Biochemist: The target is the HalOD1 output domain-containing protein from Natronomonas salina, possibly one domain of it.
Target sequence: MGSETLQEHGSTESVVVTILSEIAQREGDPPEELSPPLYDVIDPDVLETLFSNPSYSASRDTITLEFTYLDYRIAVRGPDDIEISAV
Starting nanobody, numbered straight along the chain: QVQLVESGGGLVQAGGSLRLSCAASGRTDSINAIGWFRQAPGKEREFVAAINRRRPVRYYADSVKGRFTISRDNAKNTVYLQMNSLKPEDTAVYYCAALLNPRLNPVEESAYDYWGQGTQVTVSS

Predicted starting complex, target first:
């Protein structure tokens, strides 16, 4: 109804897209120009499967996935909890 | 046809450190990931940490993130779990396990094909 609603065309809170967009912004490049590609470092399907199926046990820990890409340390706990810091 | 042997467990005071080792033998080239799980008395076995064999990716349960570090020495076919700032709640039998199928998630206990016998870690206050 209101055009002020966020446009979520993909509506996917994709961890992969978020990581690439954030790193591209920090690098000053378009995401498609990032090299090497992210899949050289981590299988994107693992990222999406781990965090798109929120089988969170109330008694169990959240999982942190940690890797390094383009000299950034990336720690992911969920689609809304991604930490990116320069190494 | 993978065998896993854990070592390095023991008794340590709270705040102390231990390093666990998981030595793999057999068809180790088939391993995609090595994970550590732990089971305290009366509790279900829970995920602790995992590391991919070929990719630079590590996984941690949030309760150990920042205190535990998983690493590997490919020349020795050995994965290590460095446990710092140990707490009494870290007391458990620690198991290493090998995951062969690269399409399965290393945090899921049911994805693992081979299991070690476990090593006891006891953290006293």
């Amino acid at each position: 109804m209101g055009s002020e609603t966020l446009q979520e065309h993909g509506s996917t809170e994709s961890v992969v897209v978020t990581i690439l967009s954030e790193i591209a912004q920090r690098e000053g490049d378009p995401p498609e120009e990032l090299s090497p590609p992210l899949y050289d470092v981590i299988d994107p399907d693992v990222l999406e499967t781990l965090f798109s199926n929120p089988s969170y046990s109330a008694s169990r820990d959240t999982i942190t996935l940690e890797f390094t890409y383009l000299d950034y340390r990336i720690a992911v706990r969920g689609p809304d909890d991604i930490e990116i810091s320069a190494v | 046809q993978v065998q896993l042997v854990e070592s390095g467990g023991g008794l340590v005071q709270a705040g102390g450190s231990l390093r666990l080792s998981c030595a793999a033998s057999g068809r180790t080239d088939s391993i995609n990931a090595i994970g550590w799980f732990r089971q305290a008395p009366g509790k279900e076995r829970e995920f602790v940490a995992a590391i991919n064999r070929r990719r630079p990716v590590r996984y941690y349960a949030d309760s150990v993130k920042g205190r535990f570090t998983i690493s590997r020495d490919n020349a020795k076919n050995t994965v290590y779990l460095q446990m710092n700032s140990l707490k009494p709640e870290d007391t458990a039998v620690y198991y290493c396990a090998a995951l062969l199928n690269p399409r399965l998630n290393p945090v899921e206990e049911s994805a693992y094909d081979y299991w070690g016998q476990g090593t006891q870690v006891t953290v006293s206050s």
Structures and binding outcomes here are all computed; none of them has been measured.

Biochemist: The first step makes two edits in the binder's CDR2, P56->L and Y59->D. What do they do?

Structural biologist: Together they are computed to be strongly unfavorable, so the starting design remains the baseline. There, the binder's P56 packs against target V41, and its Y59 lies on target L50 and L65. In the variant, neither new residue is placed with confidence. An acidic side chain probably suits that greasy L50/L65 surface poorly, but the pair doesn't show how much P56->L contributes.

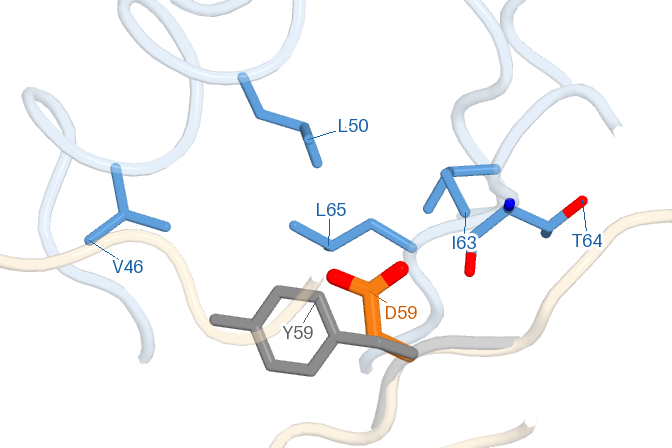
Y59->D laid onto the earlier design's pose, with the old side chain gray, the new one orange and target residues including V46, L50, I63 and L65 blue. Only one of the repeated predictions is pictured each time, with dashes for its possible hydrogen bonds; some don't hold up in repeat predictions, and the text doesn't count them.

Biochemist: Now CDR3. What happens with N105->H?

Structural biologist: This edit is computed to be unfavorable, and N105 stays. The asparagine makes only a marginal contact with target L50, and the histidine has no reliably modelled position. With so little contact to lose, the contacts don't really explain the drop.

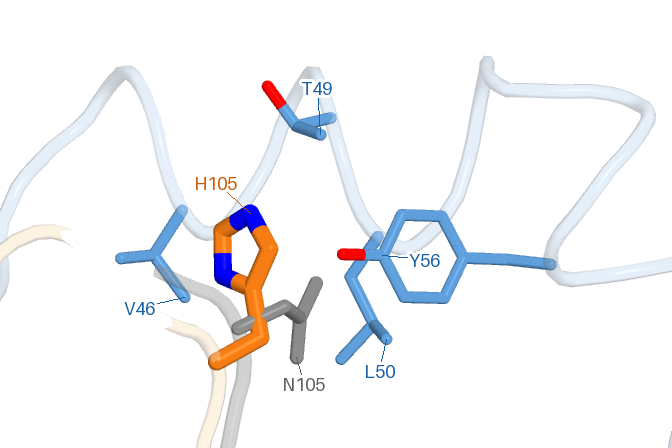
N105->H in the binder, near target V46, T49, L50 and Y56.

Biochemist: Next, R58->Q in CDR2 comes with R103->E in CDR3. R58 pairs with target E66 through both its backbone and its charge. What is the effect?

Structural biologist: The pair is computed to be about neutral, and the baseline is kept. Q58 retains the backbone-to-backbone hydrogen bond with E66 but loses the salt bridge. Residue 103 has no steady target contact before or after. The salt bridge may therefore add little here, although a small compensating effect from R103->E can't be excluded.

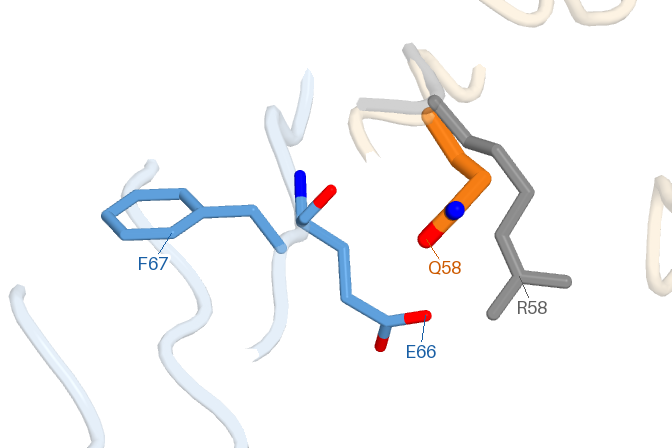
R58->Q in the binder, beside target E66 and F67.

Biochemist: Y59->R is tried alone, putting a positive charge where the tyrosine covers target L50 and L65. How does it fare?

Structural biologist: By a wide margin, it is computed to be unfavorable, so Y59 stays. The arginine can't be placed confidently. The likely reason is that a charged side chain is a poor replacement for an aromatic one against leucines.

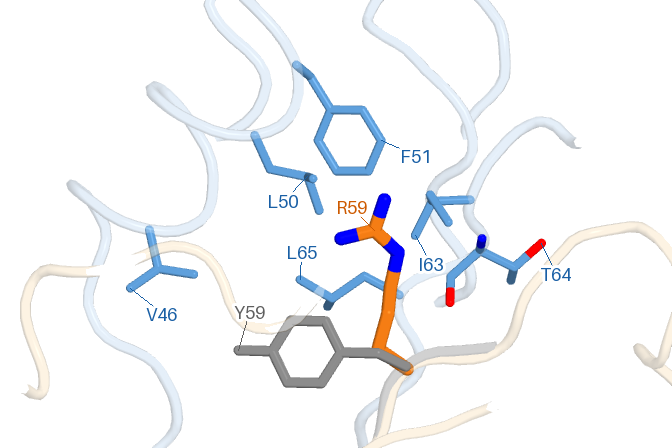
Y59->R laid onto the earlier design's pose, with target V46, L50, F51, I63 and L65 among the residues drawn.

Biochemist: Another pair: R58->K, which keeps the positive charge, and V107->L in CDR3, which keeps an apolar side chain. V107 packs on target L50 and I63. What is the verdict?

Structural biologist: The combination is computed to be highly unfavorable, and neither edit is carried forward. Both residues lose their confidently modelled contacts, including the R58 pairing with target E66. Both swaps look conservative, so simple chemistry offers no clear reason, and the step can't say which edit does the damage.

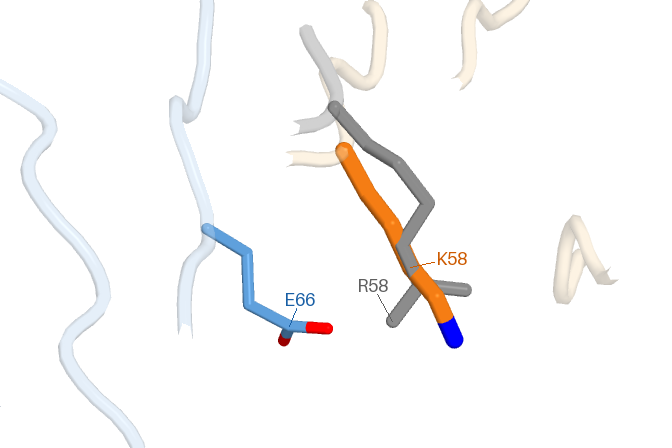
R58->K in the binder, beside target E66.

Biochemist: What if Y59->L and V107->Y are made together, moving the aromatic ring from CDR2 to CDR3?

Structural biologist: That exchange is computed to be neither favorable nor unfavorable, and the baseline stands. L59 packs on target L50, I63 and L65, while Y107 keeps the valine's contacts with L50 and I63. The apolar surface stays covered, which may be why the outcome holds level.

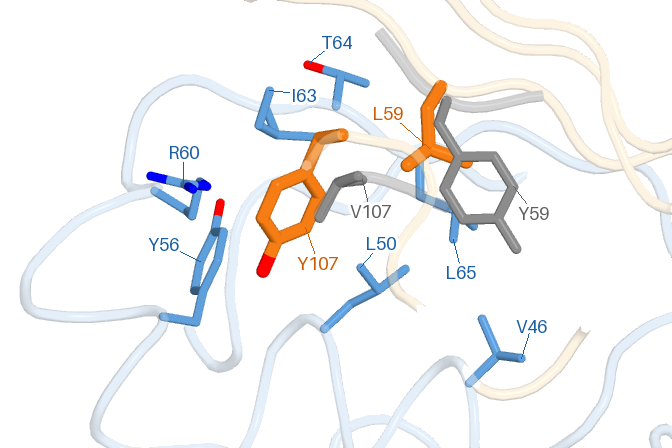
Y59->L and V107->Y in the binder, around target L50, Y56, R60, I63 and L65.

Biochemist: And V107->W, with Y59 left in place?

Structural biologist: It is computed to be unfavorable, and V107 is retained. The valine's packing on target L50 and I63 is not confidently reproduced by the tryptophan. The much larger side chain may not fit beside Y59, though that is only an inference.

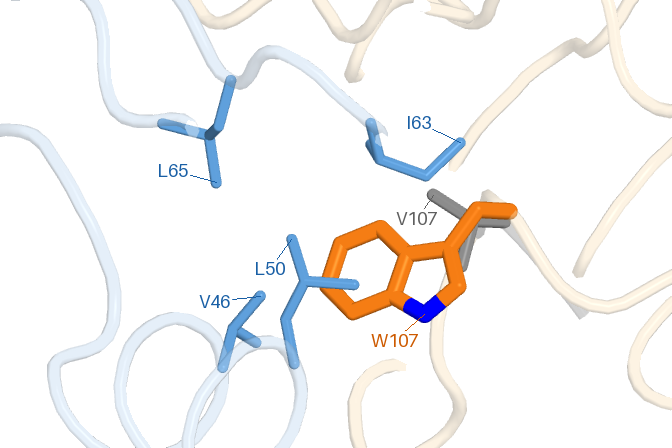
V107->W laid onto the earlier design's pose, with target V46, L50, I63 and L65.

Biochemist: Back to CDR2 for R55->P. The arginine's side chain hydrogen-bonds to the backbone of target Y39 and packs on target I42. What does proline do instead?

Structural biologist: This edit is computed to be favorable, and P55 joins the baseline. The proline gives up both of those contacts and packs on target V41, a contact that the neighboring P56 loses. Binder Y60 also gains packing on target E66. An apolar residue may simply suit V41 better than a charged one.

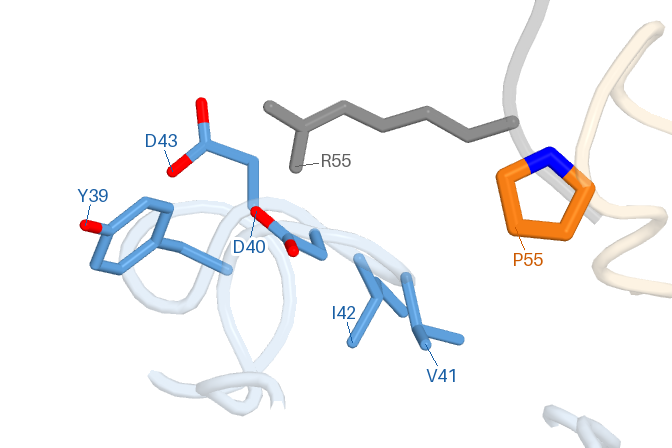
R55->P in the binder, near target Y39, D40, V41, I42 and D43.

Biochemist: On that baseline, P56->K and Y59->R are combined. P56 now only grazes target E66 and F67, whereas Y59 packs on V46, L50, I63 and L65. The result?

Structural biologist: The two together are computed to be severely unfavorable, and both are dropped. Neither new side chain has a dependable position. Y59->R also fails alone on the starting design, so the charge at 59 is a likely contributor; the lysine's share remains unknown.

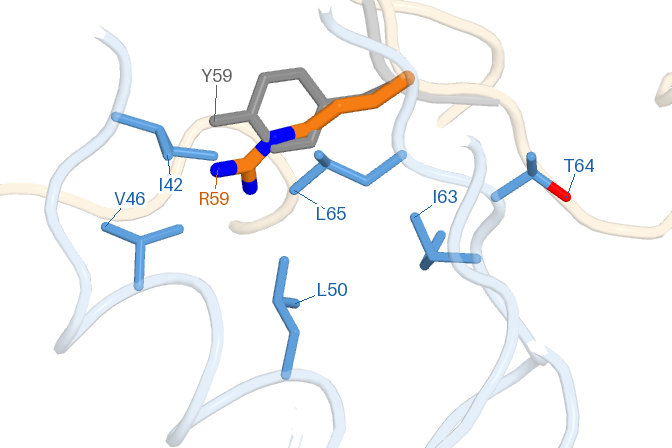
Y59->R laid onto the earlier design's pose, with target I42, V46, L50, I63 and L65 among the residues drawn.

Biochemist: N105 now packs on target L50. What does N105->L do?

Structural biologist: It is computed to be greatly favorable, and L105 is carried forward. The leucine reaches target V46 and Y56 as well as L50, while binder V107 lets go of L50. Replacing a polar side chain with an apolar one probably suits this patch of the target's helices.

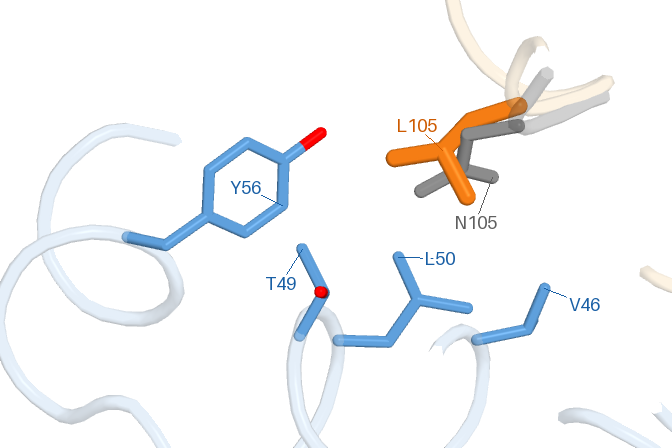
N105->L in the binder, among target V46, T49, L50 and Y56.

Biochemist: N32->D changes CDR1, at a position with no steady target contact. Does the added negative charge matter?

Structural biologist: Its effect is computed to be essentially nil, so N32 stays. The aspartate has no steady target contact either, which fits the flat outcome.

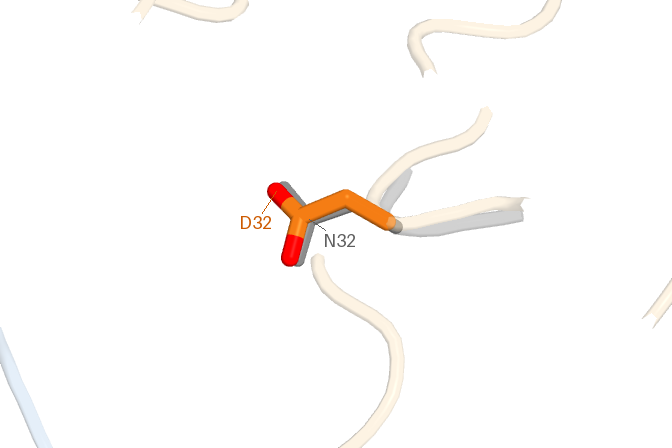
N32->D in the binder, with no target residue close enough to be drawn.

Biochemist: Two more CDR2 arginines are edited together, R53->L and R58->W. In this baseline R58 keeps its backbone bond to target E66, but no salt bridge is modelled. What follows?

Structural biologist: The pair is computed to be favorable, and both edits enter the baseline. W58 keeps the backbone bond and adds packing on target E66 and F67. Some contacts disappear nearby: Y59 with I63, and Y60 with E66. Residue 53 touches nothing steadily either way. The aromatic surface against F67 is a plausible source of the gain, but R53->L is never separated from it.

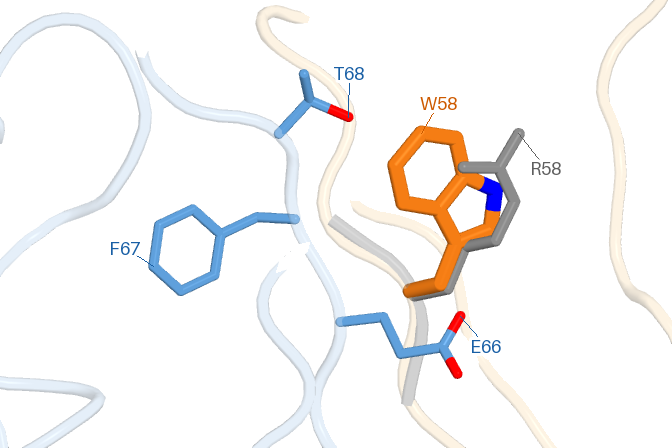
R58->W in the binder, beside target E66, F67 and T68.

Biochemist: Next come P55->M and Y59->H, replacing the proline on target V41 and the tyrosine on L50 and L65. How do they do?

Structural biologist: As a pair they are computed to be very unfavorable, and the baseline is unchanged. Neither replacement is modelled with a trustworthy contact. Histidine is smaller and more polar than tyrosine, which may weaken its hold on the leucines, but the methionine could also be at fault.

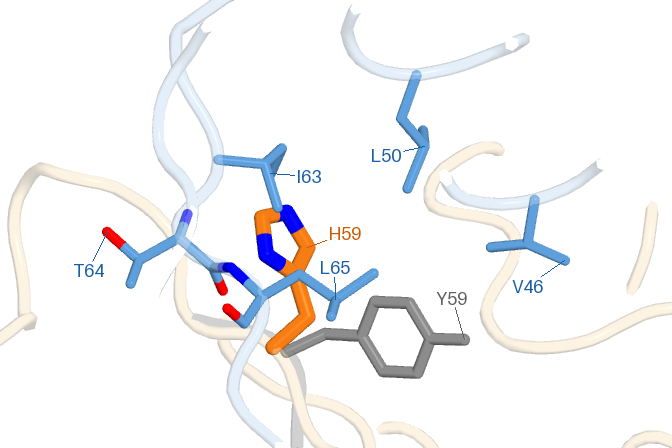
Y59->H laid onto the earlier design's pose, with target V46, L50, I63 and L65 among the residues drawn.

Biochemist: Y59->L is now tried alone, with V107 unchanged. Is leucine enough?

Structural biologist: No: it is computed to be strongly unfavorable, and Y59 remains. The leucine packs on target I63 and L65 but loses L50. Its smaller side chain may cover too little of the surface. The earlier neutral exchange had V107->Y alongside and a different baseline, so the two steps need not conflict.

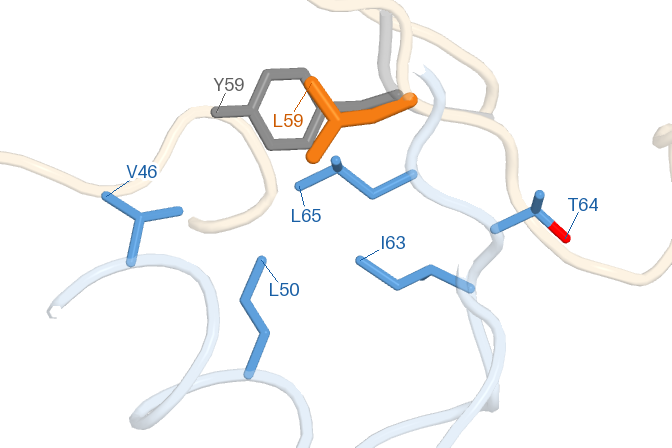
Y59->L in the binder, near target V46, L50, I63, T64 and L65.

Biochemist: What about a tyrosine at two positions, P55->Y in CDR2 and L105->Y in CDR3?

Structural biologist: This double edit is computed to be deeply unfavorable and isn't adopted. Y55 keeps target V41 and adds D40, and P56 gains V41. Y105 holds V46 and gains packing and a hydrogen bond with T49, but loses L50 and Y56. The new polar contact may not repay the lost apolar ones, though the edits aren't separated.

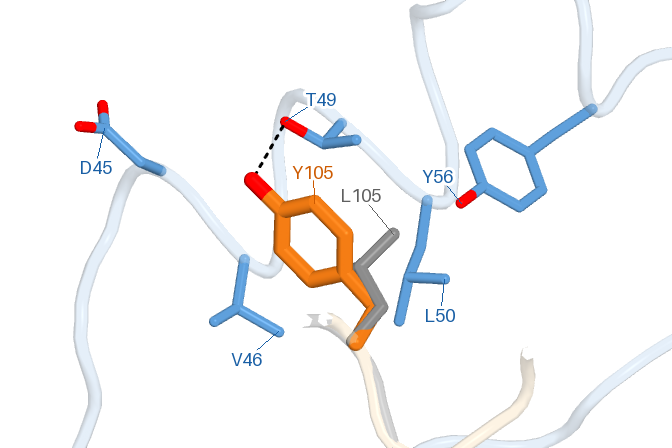
L105->Y in the binder, among target D45, V46, T49, L50 and Y56.

Biochemist: L105->V keeps the position apolar but trims it. What changes?

Structural biologist: The trimmed side chain is computed to be unfavorable, leaving L105 in place. Valine keeps target L50 but loses V46 and Y56, and binder V107 loses its packing on R60. The shorter side chain probably reaches less of the patch.

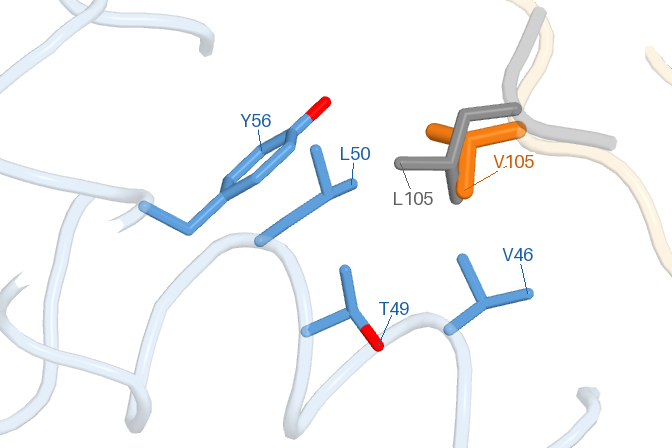
L105->V in the binder, near target V46, T49, L50 and Y56.

Biochemist: And P55->V, another apolar swap, facing target V41?

Structural biologist: It too is computed to be unfavorable, so P55 stays. V55 still packs on V41, and P56 even gains contacts with V41 and T68, including a backbone-to-backbone hydrogen bond with T68. The contacts don't explain the decline.

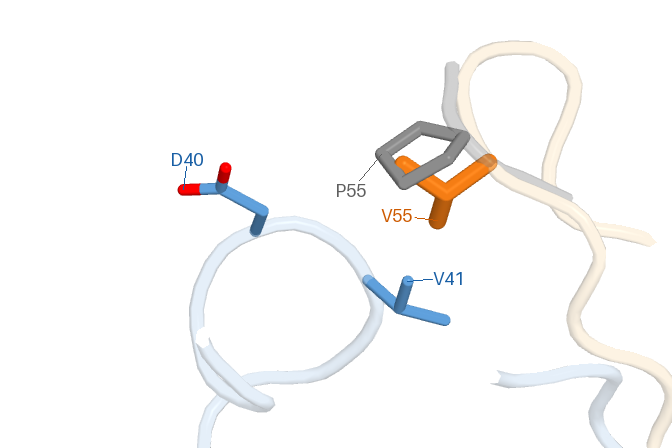
P55->V in the binder, beside target D40 and V41.

Biochemist: L105->E puts a negative charge in the middle of target V46, L50 and Y56. What is the outcome?

Structural biologist: It is computed to be profoundly unfavorable, and L105 is kept. The glutamate makes only faint contact with V46 and L50, and binder E108 loses its packing on Y56. A charged side chain is probably a poor match for this apolar patch.

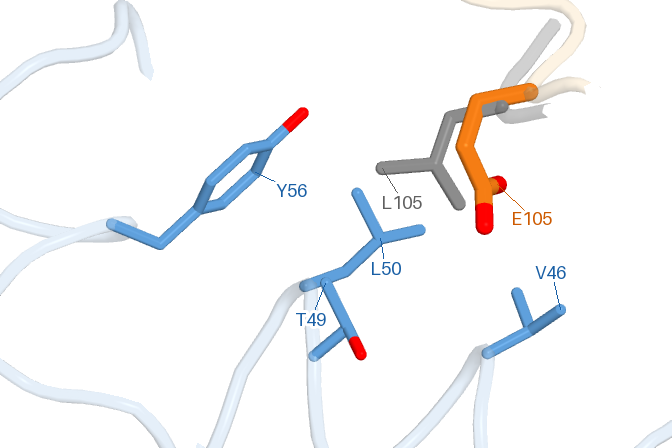
L105->E in the binder, among target V46, T49, L50 and Y56.

Biochemist: Which design stands as the best?

Structural biologist: The baseline carrying R53->L, R55->P, R58->W and N105->L, which is computed to be far more favorable than the start.
Final design: QVQLVESGGGLVQAGGSLRLSCAASGRTDSINAIGWFRQAPGKEREFVAAINLRPPVWYYADSVKGRFTISRDNAKNTVYLQMNSLKPEDTAVYYCAALLNPRLLPVEESAYDYWGQGTQVTVSS

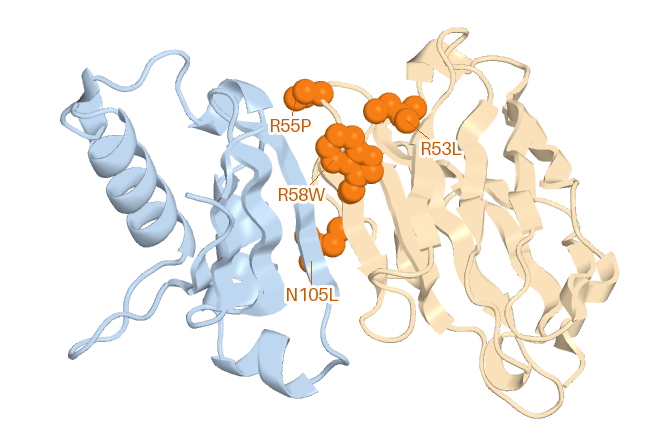
The whole final complex, with the target pale blue, the binder pale orange and the side chains that differ from the start as orange spheres.

Biochemist: So what does this target want from a binder?

Structural biologist: The predictions favor apolar and aromatic side chains over the target's helix residues V46 and L50 and its strand residues I63, L65 and F67. At binder position 59, they favor tyrosine: arginine fails alone, and leucine does too on the later baseline. Aspartate and histidine fail only in pairs. At 105, leucine is favored, valine reaches too little and glutamate should be avoided.

At 55, proline is preferred over arginine and valine, for reasons the contacts only partly show. At 58, the backbone bond to target E66 recurs in the better designs, and tryptophan looks helpful, with the caveat that it arrived with R53->L. At 107, valine is the safe choice; tryptophan is disfavored, while tyrosine is tolerated only in the exchange with L59. Position 56 remains open, because its edits always came with a charged residue at 59.

Around this core, the final model also has binder K65 and E108 in salt bridges with target E66 and R60. Neither was edited, so their importance is untested. The advice is to keep charge at such edges and away from the apolar center.